The surface covered by this nanobody on its target, the bacterial sulfurtransferase TusA, was mostly helical, with an adjoining loop. It mixed exposed hydrophobic side chains with acidic residues and lysines. All structures and binding effects described here were predicted by computation, and none was measured in a laboratory.

Target sequence: MSEFKTIDARNTFCPGPLMELITYMKQAAVGDTLELLSTDNGTASDVPEWIDKVGHEMISSEKVGEVWHMKVRKLK

Starting nanobody: QVQLVESGGGLVQPGGSLRLSCAASGRSFDDYFMNWVRQPPGKGLEWVSGIVIEDDFTVYADSVEGRFTIIRDNDKKMVYLQMTSLKTEDTAVYYCAKDDPEDPPRRYYLASEGQGTQVTVSS

A model of the two together, with the target as the first chain:
């Protein structure tokens, strides 16, 4: 059964939010879902690129107000 | 404990180029995220560029994108910052920093005990 975790990286700047995602992803189990909250537009561009490069799943990326909500799943 | 040593700074004219080097000593250079940060005169730290070592994924601050390139050399356990089209506003002390997965990320992470390397861009 997969786990779900929300990473709150609001009010930090690049590369902080991306670094947190990478750190939690390395510790997550395959099948786990992570949600990253960020107010940084650069992060919103970098996260999908990184997810695609390493071969994980980009579930969703939505901006609600000033906050990006990015959901990803560890595939390997 | 990893120690990071910066070198390669100097005095250059606007439009010039420099390559900064970051040597890791100790046991770990293959960890998650290596960064260049800089401190302009009289200002706080500013993040410049980072590389996810395992993935060769590079990220850049808007102010340097297209001009600076972060490069790694796995054989020598080195990270470089190739700087081109230098501007006077690039004048700063440059530090390399490692993100430790056991420490929470900070706004500007400076893990090195090094002194940094001075880059001065002046005509």
């Amino acid at each position: 059964m997969s786990e779900f975790k929300t990473i709150d990286a609001r009010n930090t700047f690049c590369p902080g939010p991306l670094m947190e995602l990478i750190t939690y992803m390395k510790q997550a189990a395959v099948g786990d879902t992570l949600e990253l909250l960020s107010t940084d537009n650069g992060t919103a561009s970098d996260v999908p690129e990184w997810i695609d490069k390493v071969g994980h799943e980009m579930i969703s990326s939505e901006k609600v107000g000033e906050v990006w909500h990015m959901k990803v799943r560890k595939l390997k | 404990q990893v120690q990071l040593v910066e070198s390669g700074g100097g005095l250059v004219q606007p439009g010039g180029s420099l390559r900064l080097s970051c040597a890791a000593s100790g046991r770990s250079f293959d960890d998650y995220f290596m960064n260049w940060v800089r401190q302009p005169p009289g200002k706080g730290l500013e993040w410049v560029s980072g590389i996810v070592i395992e993935d060769d994924f590079t990220v850049y601050a808007d102010s340097v994108e297209g001009r600076f390139t972060i490069i790694r050399d796995n054989d020598k356990k080195m990270v470089y910052l190739q700087m081109t089209s230098l501007k006077t506003e690039d004048t700063a002390v440059y530090y390399c920093a490692k993100d430790d997965p056991e420490d929470p990320p900070r706004r500007y992470y400076l893990a090195s005990e090094g002194q940094g390397t001075q880059v001065t861009v002046s005509s």

Numbering is sequential along each chain and follows no antibody scheme. At the start, binder F33 and W47 lay on the patch formed by target C14, P15 and M19, while binder residues 52 to 59 met target L18, I22, K26 and the helical stretch from D46 to V54. Each trial was made on, and compared with, the best design so far, called the template.

Trial 1 changed F to N at position 57, where the binder's ring had rested against target L18, D46, E49, W50 and K53. The substitution was predicted to be very harmful, and the template stayed. The variant could not be placed reliably on the target. A small polar amide probably could not replace the ring's broad nonpolar surface.

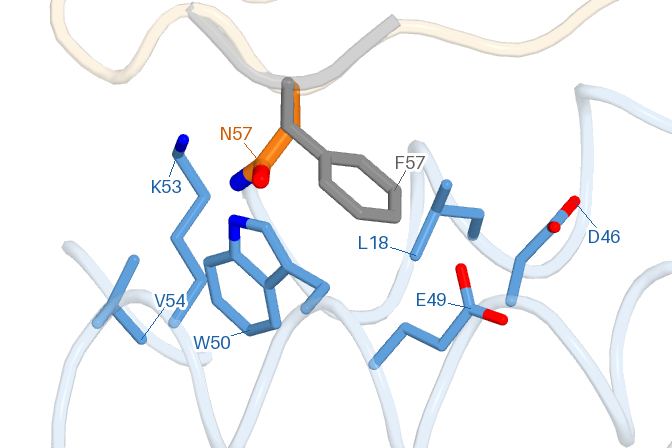
F to N at position 57, overlaid on the template's pose, with the old side chain gray, the new one orange, and target L18, D46, E49, W50, K53 and V54 blue. Only one of the repeated predictions is pictured each time, with dashes for its possible hydrogen bonds; the description keeps to bonds found in a majority of the models.

Trial 2 substituted E to Y at position 102, where the glutamate had made no consistent target contact. The variant was a better predicted binder and became the template. Y102 lay against target K26, suggesting that the ring made use of the lysine's hydrocarbon stem.

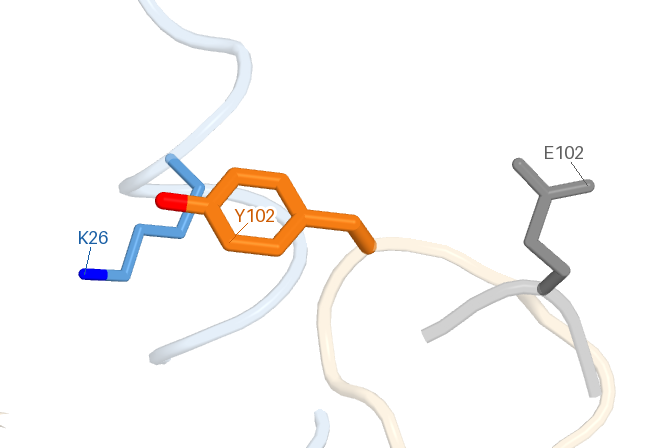
E to Y at position 102 beside target K26, with the earlier binder overlaid on the new pose.

Trial 3 changed F to Y at position 33, whose ring had touched target P15 and M19. This was expected to hurt, so F33 was retained. The tyrosine kept target M19 but lost P15, perhaps because accommodating a hydroxyl moved the ring on this nonpolar patch.

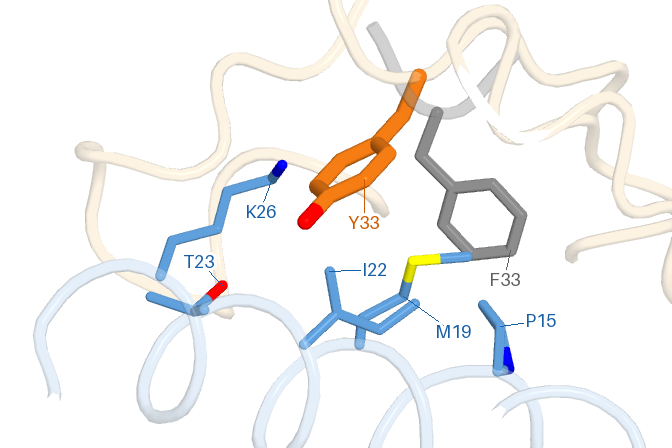
F to Y at position 33, with target P15, M19, I22, T23 and K26.

Trial 4 made the substitution F to M at position 57, replacing the ring that met target L18, D46, E49, W50 and K53. It was predicted to destabilize the complex severely and was dropped. No dependable pose emerged. Hydrophobicity alone seemed insufficient, since methionine is nonpolar but lacks a flat, rigid face.

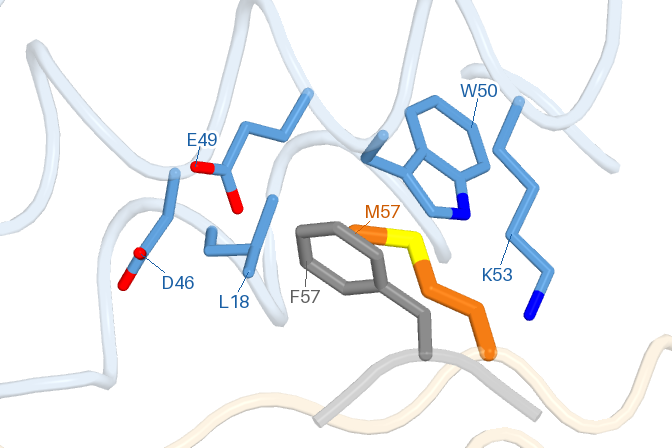
F to M at position 57, with target L18, D46, E49, W50 and K53.

Trial 5 changed R to Q at position 107, which had no regular partner on the target. The substitution was predicted to be harmless but brought no gain, and R107 stayed. Glutamine found no partner either, so the charge probably mattered little in this template.

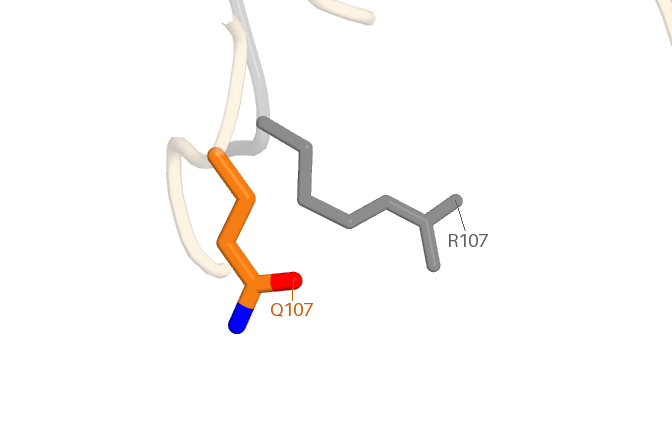
R to Q at position 107, with no target residue near enough to draw.

Trial 6 combined F to W at position 33, N to M at position 35 and V to Y at position 59. Binder F33 had contacted target P15 and M19, N35 had grazed target P15, and V59 had met target D46. The result was a poorer predicted binder and was set aside. In a different pose, W33 touched target M19 and I22 and hydrogen-bonded to T23, M35 met target M19, and Y59 reached target W50 and V54. The larger side chains may not have fitted the original arrangement, though none could be blamed alone.

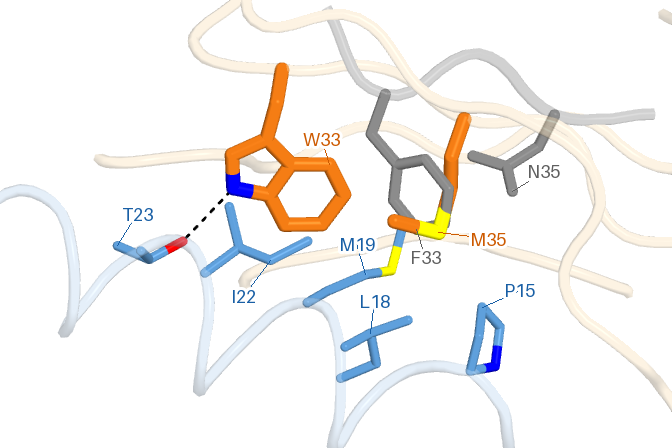
F to W at position 33 and N to M at position 35, with target P15, L18, M19, I22 and T23.

Trial 7 changed V to T at position 59, where valine had leaned on target D46. Predicted binding was essentially unchanged, and the template kept V59. Threonine, similar in size and branching, hydrogen-bonded to target D46. That bond may only have repaid the cost of taking water from both polar groups.

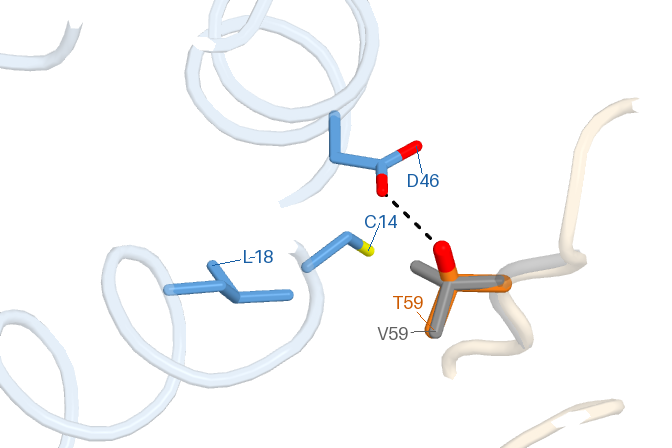
V to T at position 59, with target C14, L18 and D46.

Trial 8 substituted Y to M at position 102, whose ring had lain against target K26. This was expected neither to help nor to hurt, and Y102 remained. Methionine also contacted target K26, although binder Y108 lost target G16. Covering the lysine apparently did not require a ring.

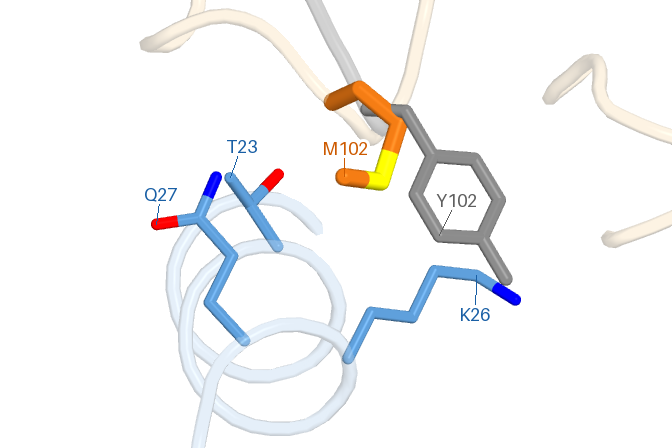
Y to M at position 102, with target T23, K26 and Q27.

Trial 9 combined D to M at position 55, F to Y at position 57 and P to Y at position 101. Binder D55 had made a hydrogen bond to target W50, a backbone hydrogen bond with K53 and a contact with V54. F57 had covered target L18, D46, E49, W50 and K53, while P101 had brushed target M19, I22 and T23. The set was expected to hurt badly and was rejected. With no reliable pose, the cause was unresolved, although the earlier results made losing F57 a plausible contributor.

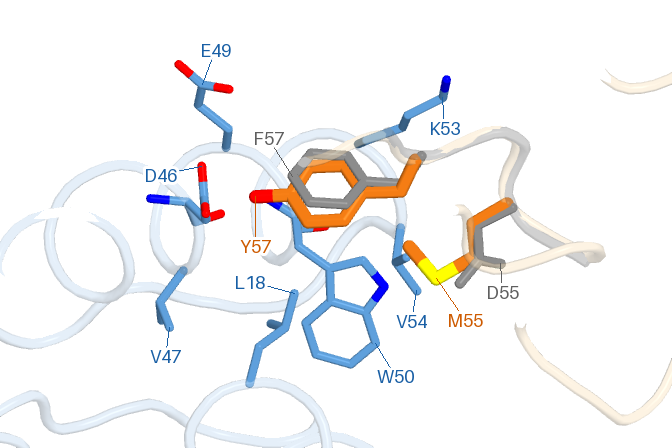
F to Y at position 57 and D to M at position 55, overlaid on the template's pose near target L18, D46, E49, W50, K53 and V54.

Trial 10 changed V to K at position 59, which had sat against target D46. The substitution was predicted to be harmful and was not kept. Lysine still touched target D46 and formed salt bridges with it and E49, but binder F57 lost target D46 and binder D99 lost target M19. The long charged chain may have disturbed more packing than its salt bridges were worth.

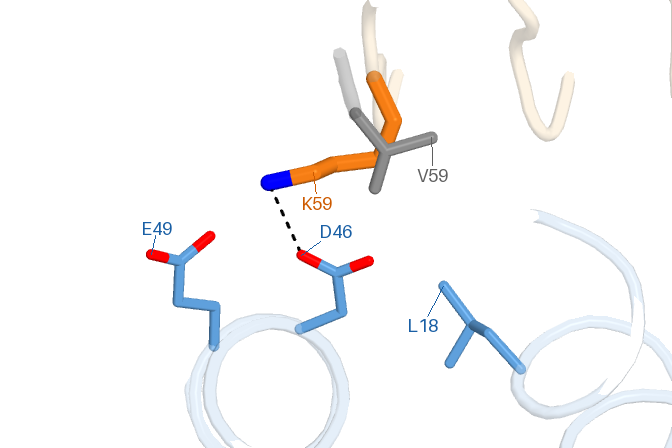
V to K at position 59, with target L18, D46 and E49.

Trial 11 combined D to F at position 55, P to L at position 101 and D to E at position 103. Binder D55 had engaged target W50, K53 and V54, P101 had skimmed target M19, I22 and T23, and D103 had lacked a steady partner. The combination was predicted to stabilize the complex and became the template.

F55 kept the backbone bond with target K53 and rested on K53 and V54, without the W50 hydrogen bond. L101 settled on target M19 and I22, and E103 lightly touched target T23 and Q27. Elsewhere, binder Y102 gained a hydrogen bond to target K26, P105 gained target T23 and Y24, and F57 lost target L18. Closer packing of the binder's long loop may have helped, but this trial could not separate the substitutions.

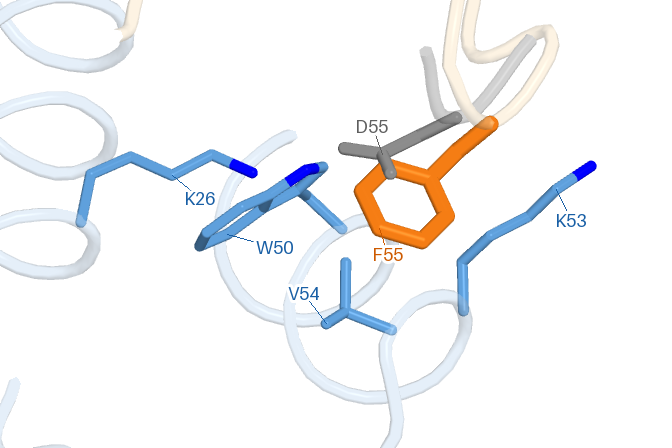
D to F at position 55, with target K26, W50, K53 and V54.

Trial 12 changed P to S at position 105, L to A at position 110 and A to E at position 111. Only P105 had made consistent contacts, with target T23, Y24 and Q27. A poorer predicted binder resulted, leaving the template in place. None of the new residues engaged the target steadily, although binder F57 regained target L18 and binder R106 formed a salt bridge with target E20. Losing proline's packing and rigidity was a possible cause.

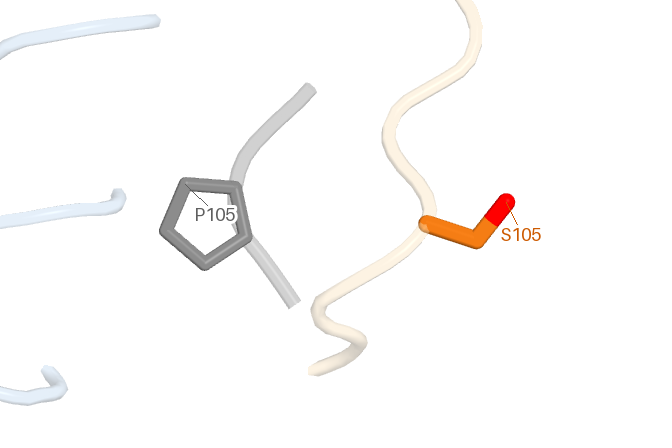
P to S at position 105, with the earlier binder overlaid on the new pose and no target residue within drawing range.

Trial 13 brought together F to M at position 55, D to Q at position 56 and P to L at position 105. Binder F55 had met target K53 and V54, D56 had grazed target K53, and P105 had lain on target T23, Y24 and Q27. The set was predicted to be very harmful and was discarded. M55 preserved the phenylalanine's contacts and Q56 made a backbone hydrogen bond with target K53, but L105 held no steady contact. This again hinted at the proline, though the contacts did not explain the size of the drop.

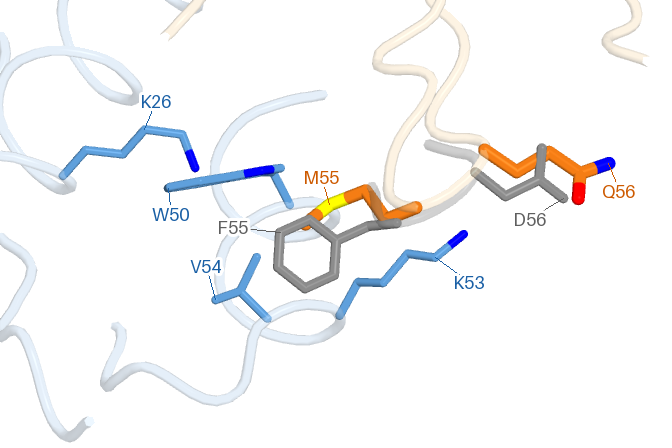
F to M at position 55 and D to Q at position 56, with target K26, W50, K53 and V54.

Trial 14 combined N to S at position 35, F to L at position 57 and R to G at position 106. Binder N35 had lacked a regular contact, F57 had rested on target E49 and W50, and R106 had brushed target E20. These changes were predicted to destabilize the complex greatly, and none was kept. The variant had no trustworthy pose. Leucine may have been a poor substitute for the ring, although its effect was not isolated.

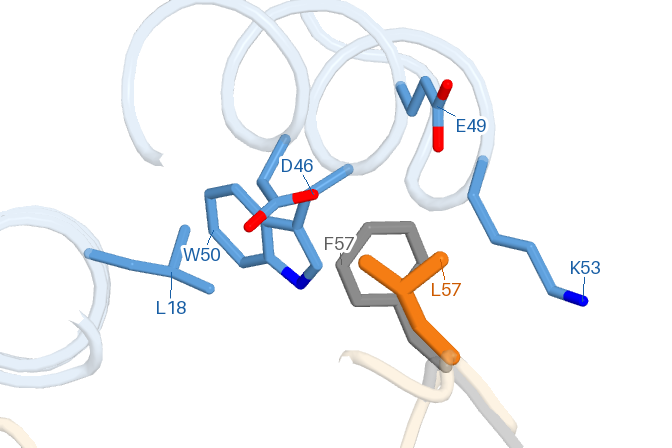
F to L at position 57, overlaid on the template's pose, with target L18, D46, E49, W50 and K53.

Trial 15 changed V to I at position 52, L to I at position 101 and P to S at position 105. Binder V52 had just reached target I22 and W50, L101 had pressed on target M19 and I22, and P105 on target T23, Y24 and Q27. The combination was expected to hurt and was not adopted. The pose shifted, with I52 touching target M19 while I101 and S105 had no steady contacts and Y102 lost target K26. Binder F55 gained target K26 and W50, and F57 regained target L18, but this apparently did not offset the loosened loop.

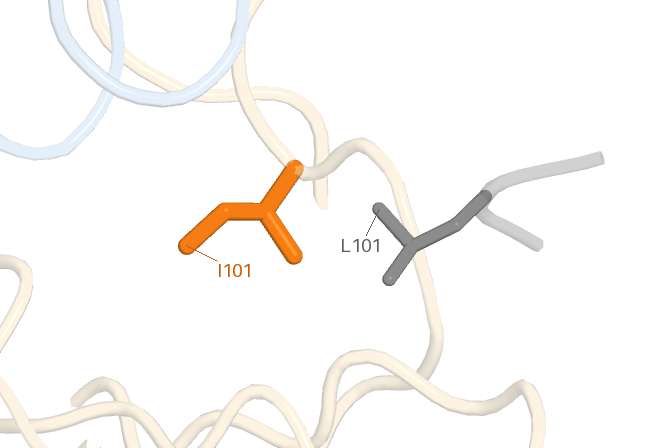
L to I at position 101, with the earlier binder overlaid on the new pose and no target residue close enough to show.

Trial 16 combined F to M at position 57, V to S at position 59 and Y to N at position 102. Binder F57 had touched target E49 and W50, V59 had met target D46, and Y102 had both contacted and hydrogen-bonded to target K26. This was a far poorer predicted binder, and the template stood. No convincing pose was found. Methionine at position 57 had been very damaging alone in an earlier template and may have sufficed here.

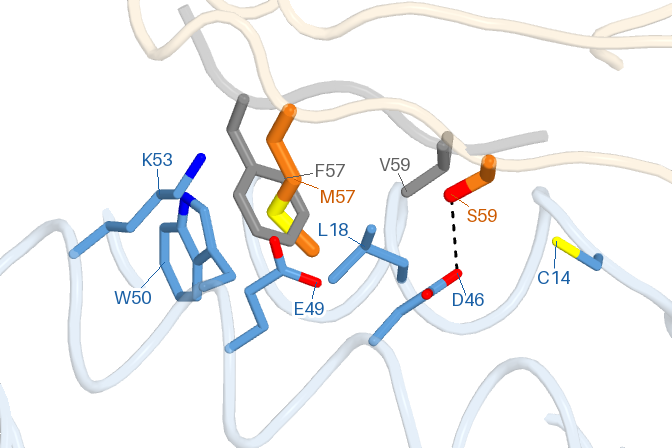
F to M at position 57 and V to S at position 59, with target C14, L18, D46, E49, W50 and K53.

Trial 17 changed F to D at position 55, restoring the starting residue. F55 had rested on target K53 and V54, with a backbone hydrogen bond to K53. The substitution was predicted to be helpful and was carried forward. D55 kept that backbone bond and the target V54 contact, hydrogen-bonded to target W50 and formed a salt bridge with target K26, while binder Y102 lost its hydrogen bond to that lysine. Aspartate probably suited these polar partners better, implying that the gain in trial 11 came from position 101, position 103 or both.

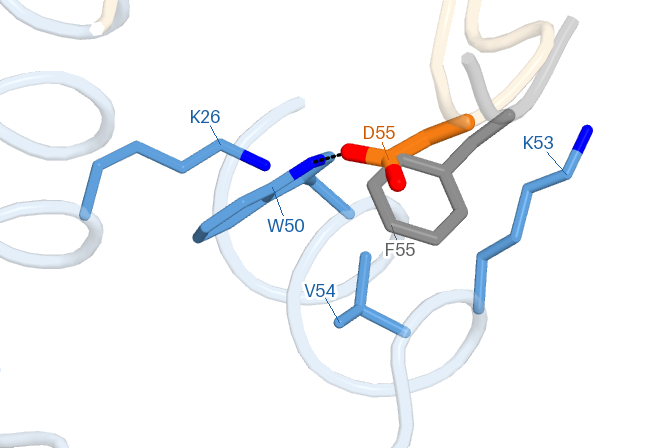
F to D at position 55, with target K26, W50, K53 and V54.

The trial 17 design ranked best in the series and was a far better predicted binder than the start. It differed by P to L at position 101, E to Y at position 102 and D to E at position 103, and its interface was modelled with confidence.

Final nanobody: QVQLVESGGGLVQPGGSLRLSCAASGRSFDDYFMNWVRQPPGKGLEWVSGIVIEDDFTVYADSVEGRFTIIRDNDKKMVYLQMTSLKTEDTAVYYCAKDDLYEPPRRYYLASEGQGTQVTVSS

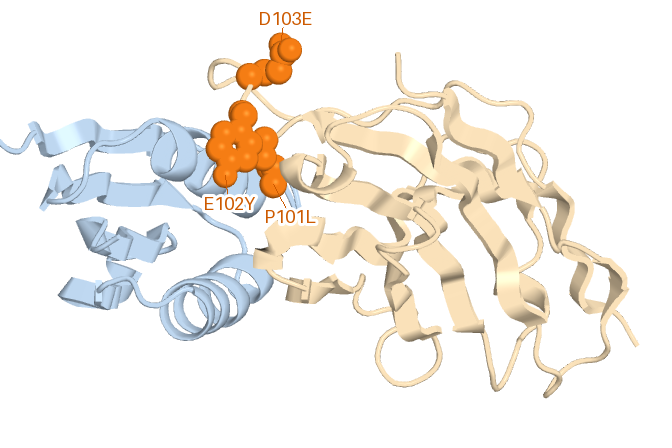
The whole final complex, with the target pale blue, the binder pale orange and the side chains that differ from the start as orange spheres.

Against this target, the predictions favored phenylalanine at binder position 57, lying on target E49, W50 and K53, since every variant without it lacked a reliable pose. They also favored phenylalanine at 33 over target P15 and M19, aspartate at 55 by target K26 and W50, and a compact valine or threonine at 59 beside target D46. In the long loop, tyrosine or methionine at 102 suited target K26. Leucine at 101 on target M19 and I22, and proline at 105 on target T23, Y24 and Q27, were supported only by combined substitutions. Binder W47 and Y108 around target P15, and binder E54 paired with target K26, also lined the final interface but were never varied. The predictions disfavored replacing F57, enlarging the side chains at 33 or 59, and giving up close packing in exchange for new salt bridges.